# Substitutions in an antibody Fv against translation initiation factor IF-1

The target is bacterial translation initiation factor IF-1: MQDSDVPANGTTNNTGSSKDFLEAEGEIVELLPAATFRVRLQNGHEILGHLSGRMRMHRIRLLPGDKVKVQMTPYDLTKGRIIYRF

The starting Fv, with each chain numbered sequentially: VH: DVQLQESGPGLVKPSQSLSLTCTVTGYSISSLTMWNWIRQFPGNELEWMGYIHFKGITRYNPSLKSRISITRDTSKNQFFLQLNPVTTEDTATYYCARLSLATAELNYWGQGTLVTVSA VL: DIKMTQSPSLMSASPGEKVTMTCSASSSVDYVYWYQQKPRSSPKPWIYLTSKLASGVPARFSGSGSGTSYSLTISSMEAEDAATYYCQQVSNGLITFGAGTKLEIK

A model of the two together, with the target as the first chain:
């Protein structure tokens, strides 16, 4: 099994630095105002997240207990992006 | 119990460098969170200066970007502010503060230290 | 950068009065945070994500707003509420504060 999750080609830049995202798995623990969610990560820390554009387009609704994957850019940790519901 | 304490010189001359230390007790600065510097001017206006987060990456207020550096020493559980060069307009009370990623609040602040910039 | 404008800069209220102060953003923001500061003390978290009360904040406080217009309301003024209140936003990892509203007891 398997190796890299490098995406297929397309409009991505193939030269220069790799993207530096933090990804983590967690669980929705609370729905908050302004379409924000509190997410408990596997290490026990909690962060704030919002649905990715793709998930909003598919009208995904999250409930407490849902398992999710979150991306955070190292330059804005105050707002994670929920990219997947397991 | 989490505590933050600022330390450093209270008087700095114009054109020199301002250096401050924030000592954190009761919580590791390598834990998942962000460590901020904020200052409060004599007229009580607050200005966020920047942060260093748990993996050592920094973000700075654009108005300070050419003058500010935030660093850390995880072995001493400390993080640092350097502002160079300073003018009298940099006279302020300087706070260090922790941001909670669970709420995005600045939830723990130090007591603040006054730095006066004067010839 | 987004400028946060608080109004009024100074106000007074008698015990029992309803108090409302405002915070306007120069362009739309997702949420606003409020801090209370008393003399010789650091600011304290008061309201987060526009409308959620921080731990220990009395229920007489509320926050509301969206887009560029936000407010903090005290339903019935008490003497201990005399303080300066700052609003704050975060966008693209950058934090800015309003200039504060000083609230005095009459």
């Amino acid at each position: 099994m398997q190796d890299s999750d490098v995406p297929a080609n397309g409009t991505t830049n193939n030269t220069g630095s790799s993207k530096d995202f933090l990804e983590a798995e967690g669980e929705i623990v609370e729905l908050l105002p302004a379409a924000t969610f509190r997410v408990r990560l596997q290490n026990g820390h909690e962060i704030l997240g919002h649905l990715s554009g793709r998930m909003r387009m598919h009208r995904i609704r999250l409930l407490p207990g849902d398992k999710v994957k979150v991306q955070m850019t190292p330059y804005d940790l105050t707002k994670g992006r929920i990219i997947y519901r397991f | 119990d989490v505590q933050l304490q600022e330390s450093g010189p209270g008087l700095v001359k114009p054109s020199q460098s301002l250096s401050l230390t924030c000592t954190v007790t009761g919580y590791s600065i390598s834990s998942l969170t962000m460590w901020n510097w904020i200052r409060q001017f004599p007229g009580n206006e607050l200005e966020w200066m920047g942060y260093i987060h748990f993996k050592g990456i920094t973000r700075y207020n654009p108005s300070l970007k050419s003058r500010i550096s935030i660093t850390r020493d995880t072995s001493k559980n400390q993080f640092f502010l350097q502002l160079n060069p300073v003018t009298t307009e940099d006279t302020a009370t300087y706070y260090c503060a922790r941001l909670s990623l669970a709420t995005a609040e600045l939830n723990y602040w130090g007591q603040g230290t006054l730095v006066t910039v004067s010839a | 950068d987004i400028k946060m404008t608080q109004s009024p800069s100074l106000m007074s209220a008698s015990p029992g009065e309803k108090v409302t102060m405002t915070c306007s953003a120069s362009s739309s923001v997702d949420y606003v945070y409020w801090y209370q500061q008393k003399p010789r003390s650091s600011p304290k978290p008061w309201i987060y994500l526009t409308s959620k009360l921080a731990s220990g904040v009395p229920a007489r406080f509320s926050g509301s707003g969206s887009g560029t217009s936000y407010s903090l309301t005290i339903s019935s003024m008490e003497a201990e509420d005399a303080a300066t209140y700052y609003c704050q936003q975060v966008s693209n990892g950058l934090i800015t504060f309003g200039a504060g509203t000083k609230l005095e007891i009459k």

All structures and changes in binding described here are computational predictions, and none has been confirmed by measurement.

1. Is the light-chain mutant L:V90P predicted to bind more tightly than the starting design, our first reference? Yes, it is. In CDR-L3, L:Val90 only grazes the target's Thr78 (target residues carry no H: or L: prefix), and the proline makes no lasting contact. The differences appear elsewhere: L:Tyr48 gains a hydrogen bond to Arg38, while the bonds from L:Tyr31 to Thr36 and from the L:Gly93 backbone to Asp76 disappear. Proline restricts the backbone and may alter how the light chain sits, though the contacts alone do not explain the gain. This mutant becomes the reference.

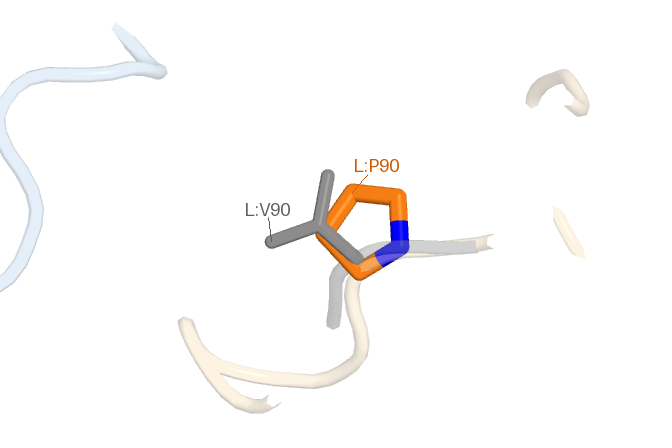
L:V90P is shown with the old binder laid onto the new pose, the old side chain gray and the new one orange; target residues, blue in close-ups, are too distant to be drawn here. These views use one predicted model apiece and draw its polar contacts as dashes; only those that persist from model to model count as bonds in the text.

2. Is it true, as a colleague might suppose, that the heavy-chain mutant H:F54R is predicted to bind more poorly than the reference? Yes, far more poorly. H:Phe54, in CDR-H2, lies against Asp5 and Leu77, whereas the arginine mutant cannot be placed reliably on the target. Arginine could in principle pair with Asp5, but its charged tip is probably a poor replacement for an aromatic ring beside Leu77. We keep the phenylalanine.

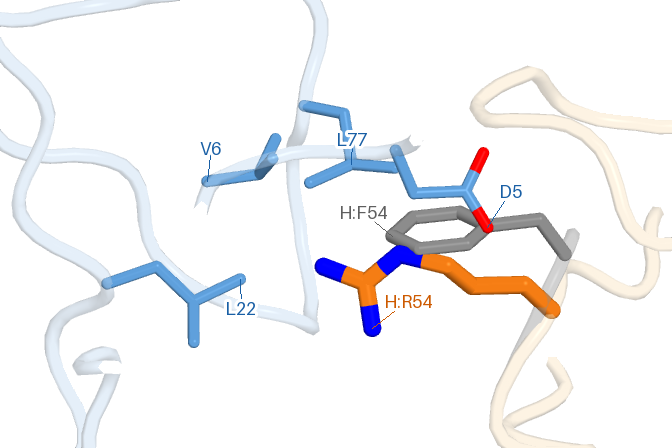
H:F54R is laid onto the earlier design's pose, beside the target's Asp5, Val6, Leu22 and Leu77.

3. Is the mutant combining H:I57E and L:Y33E expected to be a poorer binder than the reference? Yes, a much poorer one, and its modelled position is uncertain. In the reference, H:Ile57 of CDR-H2 rests on Pro74 and Tyr75, and L:Tyr33 of CDR-L1 just brushes Leu48. Both substitutions would bring a carboxylate near largely nonpolar groups, which offer little compensation for the water it must shed. Because they come together, we cannot say which does the damage. Neither is kept.

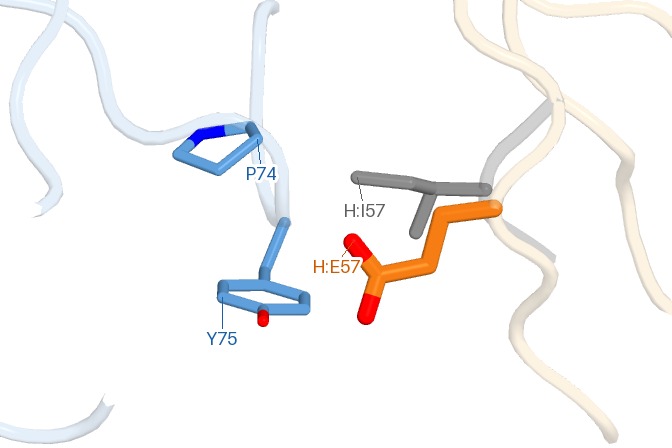
H:I57E is laid onto the earlier design's pose, beside the target's Pro74 and Tyr75.

4. How would L:Y31R change the interaction with the target? It is predicted to weaken it greatly. L:Tyr31, in CDR-L1, sits against Ala34, and with arginine there no dependable complex emerges. A flat ring can cover an alanine methyl group, while a flexible, charged chain is less suited to that job. Repulsion from nearby Lys79 may add to the cost, although without a trustworthy pose this remains a guess. The tyrosine stays.

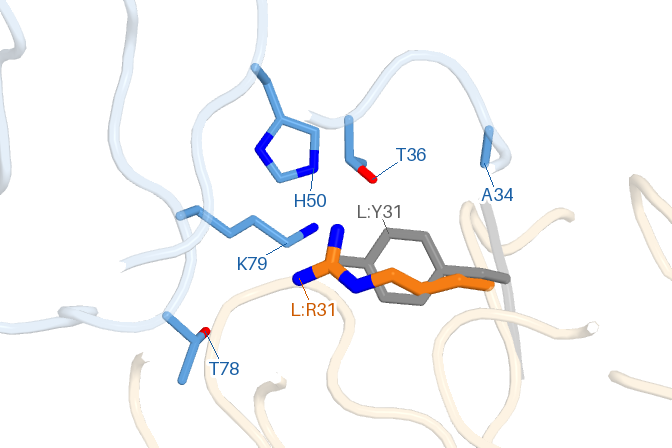
L:Y31R is laid onto the earlier design's pose, with the target's Ala34, Thr36, His50, Thr78 and Lys79.

5. Does the H:K55Q mutant bind more tightly than the reference in the model? No, predicted binding is essentially unchanged. H:Lys55, in CDR-H2, has only a glancing contact with Leu22, and the glutamine merely skims Asp3, Ser4, Leu22 and Pro74. Neither engages the target firmly, which probably explains why removing the positive charge matters so little. The reference keeps its lysine.

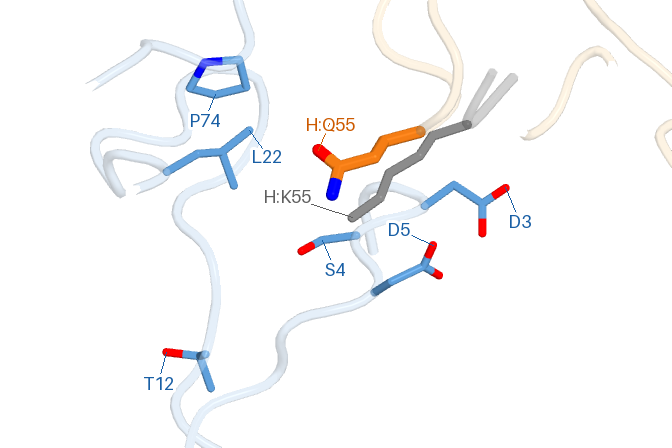
H:K55Q is shown with the target's Asp3, Ser4, Asp5, Thr12, Leu22 and Pro74.

6. Suppose a colleague expects H:L32F together with H:Y51H to weaken binding: does the prediction agree? No, this mutant is predicted to bind more strongly than the reference. In CDR-H1, H:Leu32 contacts His45, while the larger phenylalanine also reaches Leu41, Ile47, Met72 and Leu77, a hydrophobic patch well suited to an aromatic ring. In CDR-H2, H:His51 preserves the hydrogen bond that tyrosine makes to the Tyr75 backbone. Elsewhere, H:Met34 loses contact with Thr78. The wider nonpolar packing is a plausible source of the gain, but neither substitution is tested alone, so the credit belongs to the pair. Both enter the reference.

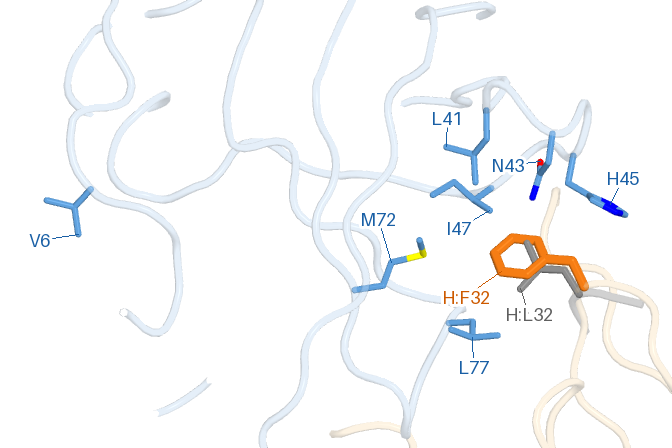
H:L32F is shown among the target's Val6, Leu41, Asn43, His45, Ile47, Met72 and Leu77.

7. Is H:L101Q computed to be a poorer binder than the reference? Yes, by a wide margin. H:Leu101, in CDR-H3, presses its side chain against Ile47 and Leu77, while its backbone hydrogen-bonds to the backbone of Leu48. The glutamine mutant has no reliably modelled position. Since glutamine is similar in size, the likely trouble is polarity: its amide would find no partner in those hydrocarbon side chains. We retain the leucine.

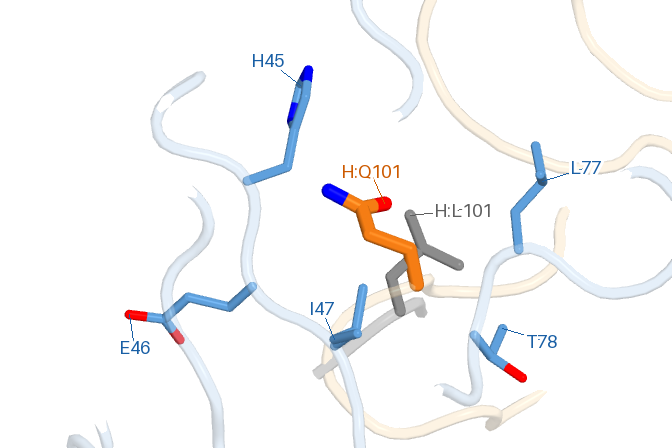
H:L101Q is shown with the target's His45, Glu46, Ile47, Leu77 and Thr78.

8. What would L:Y31W do to the interaction? It would weaken it sharply, according to the prediction. Where L:Tyr31 lies on Ala34, the tryptophan lies on Lys79. Losses extend across the interface: H:Leu101 leaves Ile47, H:Ala102 loses its backbone hydrogen bond with Glu46, and L:Tyr48 loses its bond to Arg38. The bulkier ring may shift the whole Fv. Taken with the arginine result, this suggests that the site favors tyrosine's particular shape and that being aromatic is not enough. The substitution is dropped.

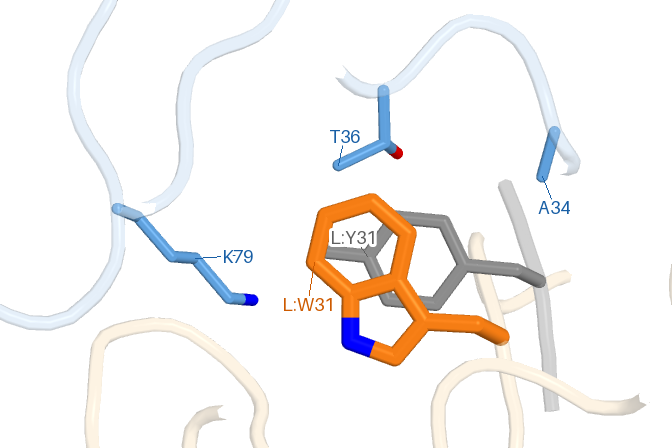
L:Y31W is shown with the target's Ala34, Thr36 and Lys79.

9. Should we expect H:A102H to bind more tightly than the reference? No; predicted binding is far weaker. H:Ala102, in CDR-H3, tucks against Glu46, and its backbone hydrogen-bonds to Arg38 and to the Glu46 backbone. Histidine still bonds to both residues and leans on Arg38, but the backbone-to-backbone pairing is gone. So are the L:Tyr48 bond to Arg38 and the H:Phe32 contact with Met72. A small side chain probably lets the main chains approach closely, and histidine's own contacts do not appear to repay that loss. Alanine remains.

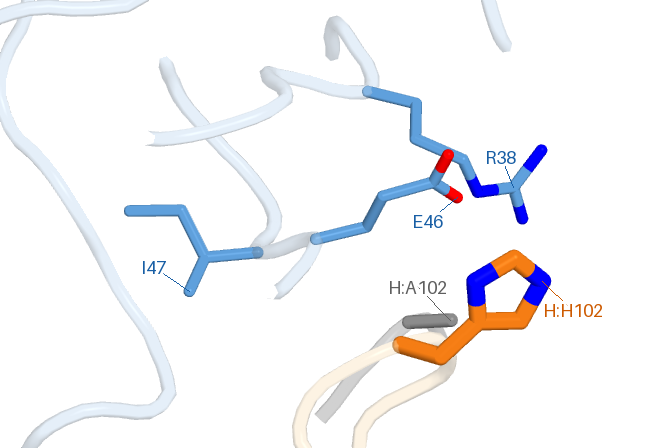
H:A102H is shown with the target's Arg38, Glu46 and Ile47.

10. Would a colleague be justified in expecting H:L99I to bind more poorly than the reference? No, computed binding is comparable. Leucine and isoleucine at this CDR-H3 position both rest against Thr78. They have the same volume and differ in where they branch, a detail this contact seems to tolerate. The reference keeps H:Leu99.

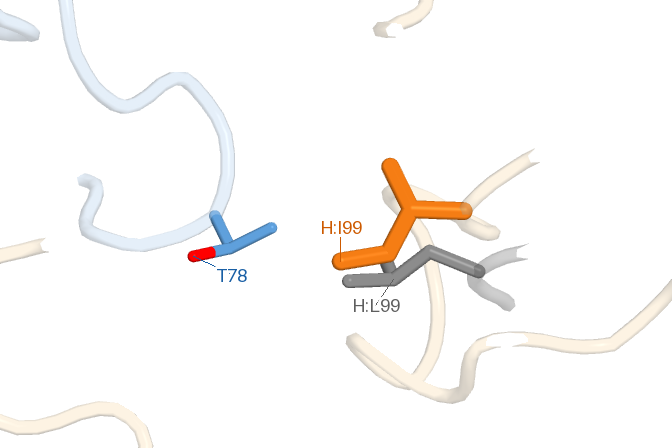
H:L99I is shown beside the target's Thr78.

11. Is H:H53V a poorer binder than the reference in the model? No, it is predicted to be a better one. H:His53, in CDR-H2, hydrogen-bonds to the Pro74 backbone and touches Leu77. Valine gives up the bond and fits against both Tyr75 and Leu77. Meanwhile H:Met34 regains Thr78, and H:Phe32 loses Ile47. An interface hydrogen bond replaces bonds to water and may bring little net benefit, so a compact nonpolar group plausibly suits this spot better. The valine is carried forward in the new reference.

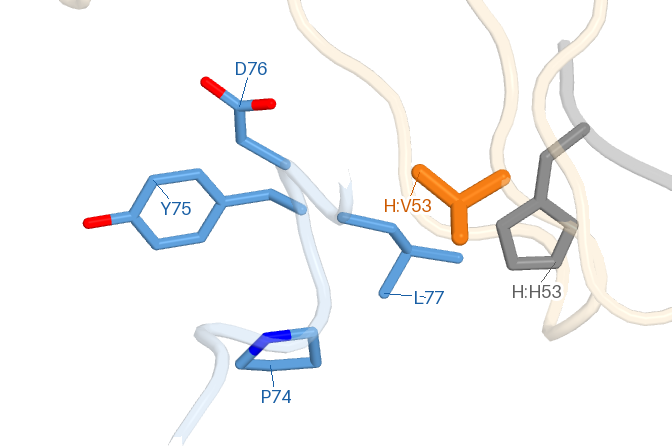
H:H53V is shown with the target's Pro74, Tyr75, Asp76 and Leu77.

12. How would H:A102L affect binding? It is predicted to weaken it severely. H:Ala102 lies against Glu46 and bonds through its backbone to Glu46 and Arg38, whereas the leucine mutant yields no convincing arrangement on the target. Polar histidine and nonpolar leucine both fare badly here, which points to size as the probable limit. We again keep alanine.

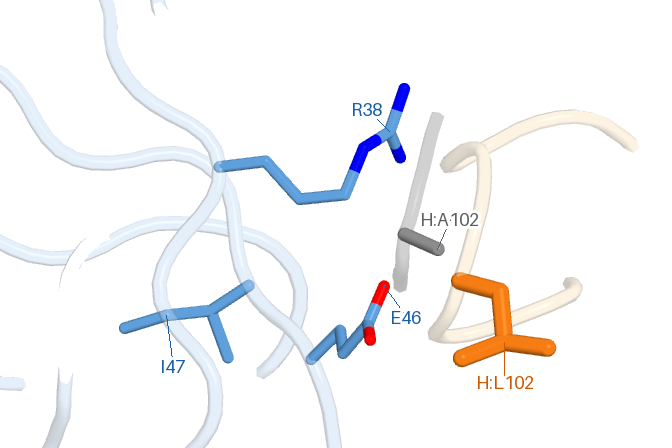
H:A102L is shown with the target's Arg38, Glu46 and Ile47.

13. Is H:L99M predicted to hold the target more tightly than the reference does? No, the two are about level. Methionine keeps the contact that H:Leu99 makes with Thr78. Farther away, L:Tyr31 gains packing against Thr36 and a hydrogen bond to His50, while H:Phe32 loses Pro7. As with isoleucine, a medium-sized hydrophobic side chain seems sufficient, and the rearranged contacts bring no clear advantage. The reference is unchanged.

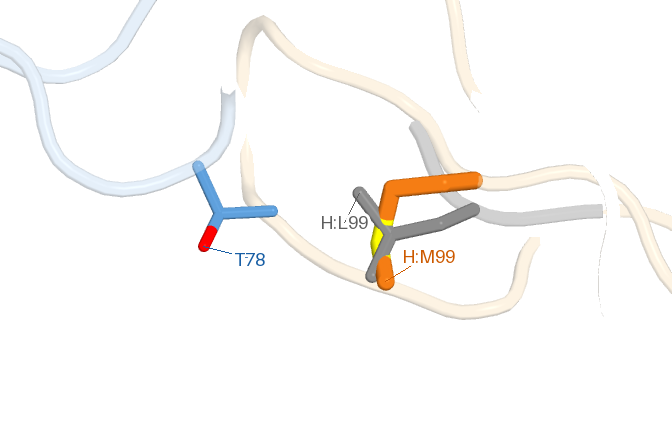
H:L99M is shown beside the target's Thr78.

14. If a colleague suspects that H:I57F binds more poorly than the reference, does the model bear that out? No, predicted binding is comparable. Phenylalanine covers Pro74 and Tyr75 just as H:Ile57 does, while H:Arg59 loses its contact with Tyr75 and L:Leu49 its contact with Leu48. The site apparently has room for a larger nonpolar group, though any benefit may be offset by those losses. Isoleucine stays.

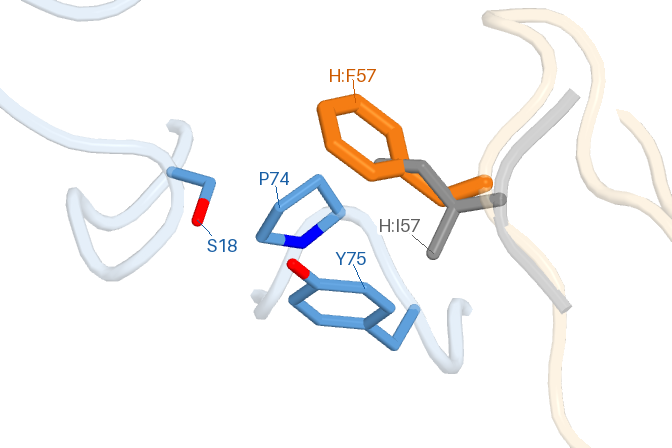
H:I57F is shown with the target's Ser18, Pro74 and Tyr75.

15. Is H:L101R expected to be a poorer binder than the reference? Yes, it is predicted to be far poorer. Arginine lies along His45 and hydrogen-bonds to it, abandoning leucine's contacts with Ile47 and Leu77 and its backbone bond with Leu48. H:Ala102 also loses its backbone pairing with Glu46, H:Phe32 loses Leu41, and H:Met34 loses Thr78. New contacts from H:Phe32 to Asp5 and from L:Tyr31 to Thr36 and His50 do not compensate. Together with the glutamine result, this suggests that a hydrophobic side chain here holds CDR-H3 against the target's strand. Leucine is kept.

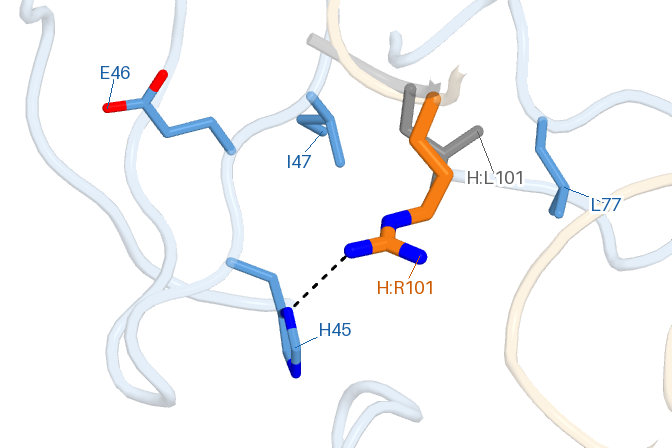
H:L101R is shown with the target's His45, Glu46, Ile47 and Leu77.

The best design carries L:V90P, H:L32F, H:Y51H and H:H53V, has a confidently modelled interface, and is predicted to bind far better than the start: VH: DVQLQESGPGLVKPSQSLSLTCTVTGYSISSFTMWNWIRQFPGNELEWMGHIVFKGITRYNPSLKSRISITRDTSKNQFFLQLNPVTTEDTATYYCARLSLATAELNYWGQGTLVTVSA VL: DIKMTQSPSLMSASPGEKVTMTCSASSSVDYVYWYQQKPRSSPKPWIYLTSKLASGVPARFSGSGSGTSYSLTISSMEAEDAATYYCQQPSNGLITFGAGTKLEIK

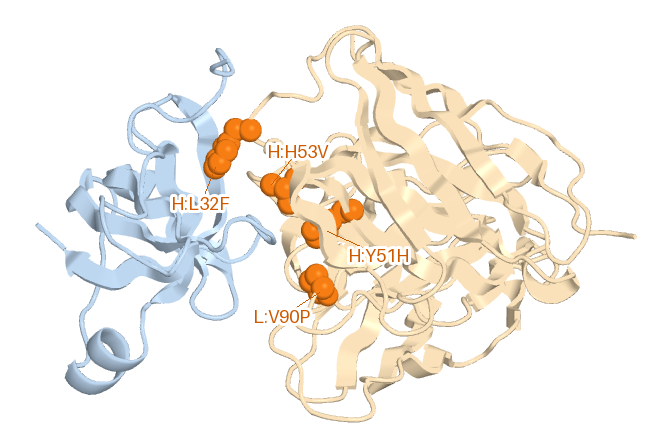
The whole final complex is shown with the target pale blue, the binder pale orange and the side chains that differ from the start as orange spheres.

What, then, does this target want from a binder? The predictions favor nonpolar side chains gathered around Leu77: an aromatic H:Phe32 reaching Leu41, His45 and Met72, a compact H:Val53, an aromatic H:Phe54, and H:Leu101 against Ile47. Nearby, H:His51, tested only together with H:Phe32, supplies a hydrogen bond to the Tyr75 backbone. They also favor backbone pairing between CDR-H3 and the strand from Glu46 to Leu48, which appears to need both the hydrophobic H:Leu101 and the small H:Ala102.

In the light chain, the favored design has L:Tyr31 on Ala34 and L:Pro90, whose backbone bonds to Lys79 in the final model. L:Tyr48 bonds to Arg38, L:Leu49 lies against Leu32, Thr36 and Leu48, and L:Lys52 forms a salt bridge with Glu30, though these three positions are not varied.

There is latitude for glutamine at H:Lys55, phenylalanine at H:Ile57 and similar hydrophobic residues at H:Leu99. The predictions argue against polar or charged replacements for H:Leu101, arginine at H:Phe54, arginine or tryptophan at L:Tyr31, and added bulk at H:Ala102.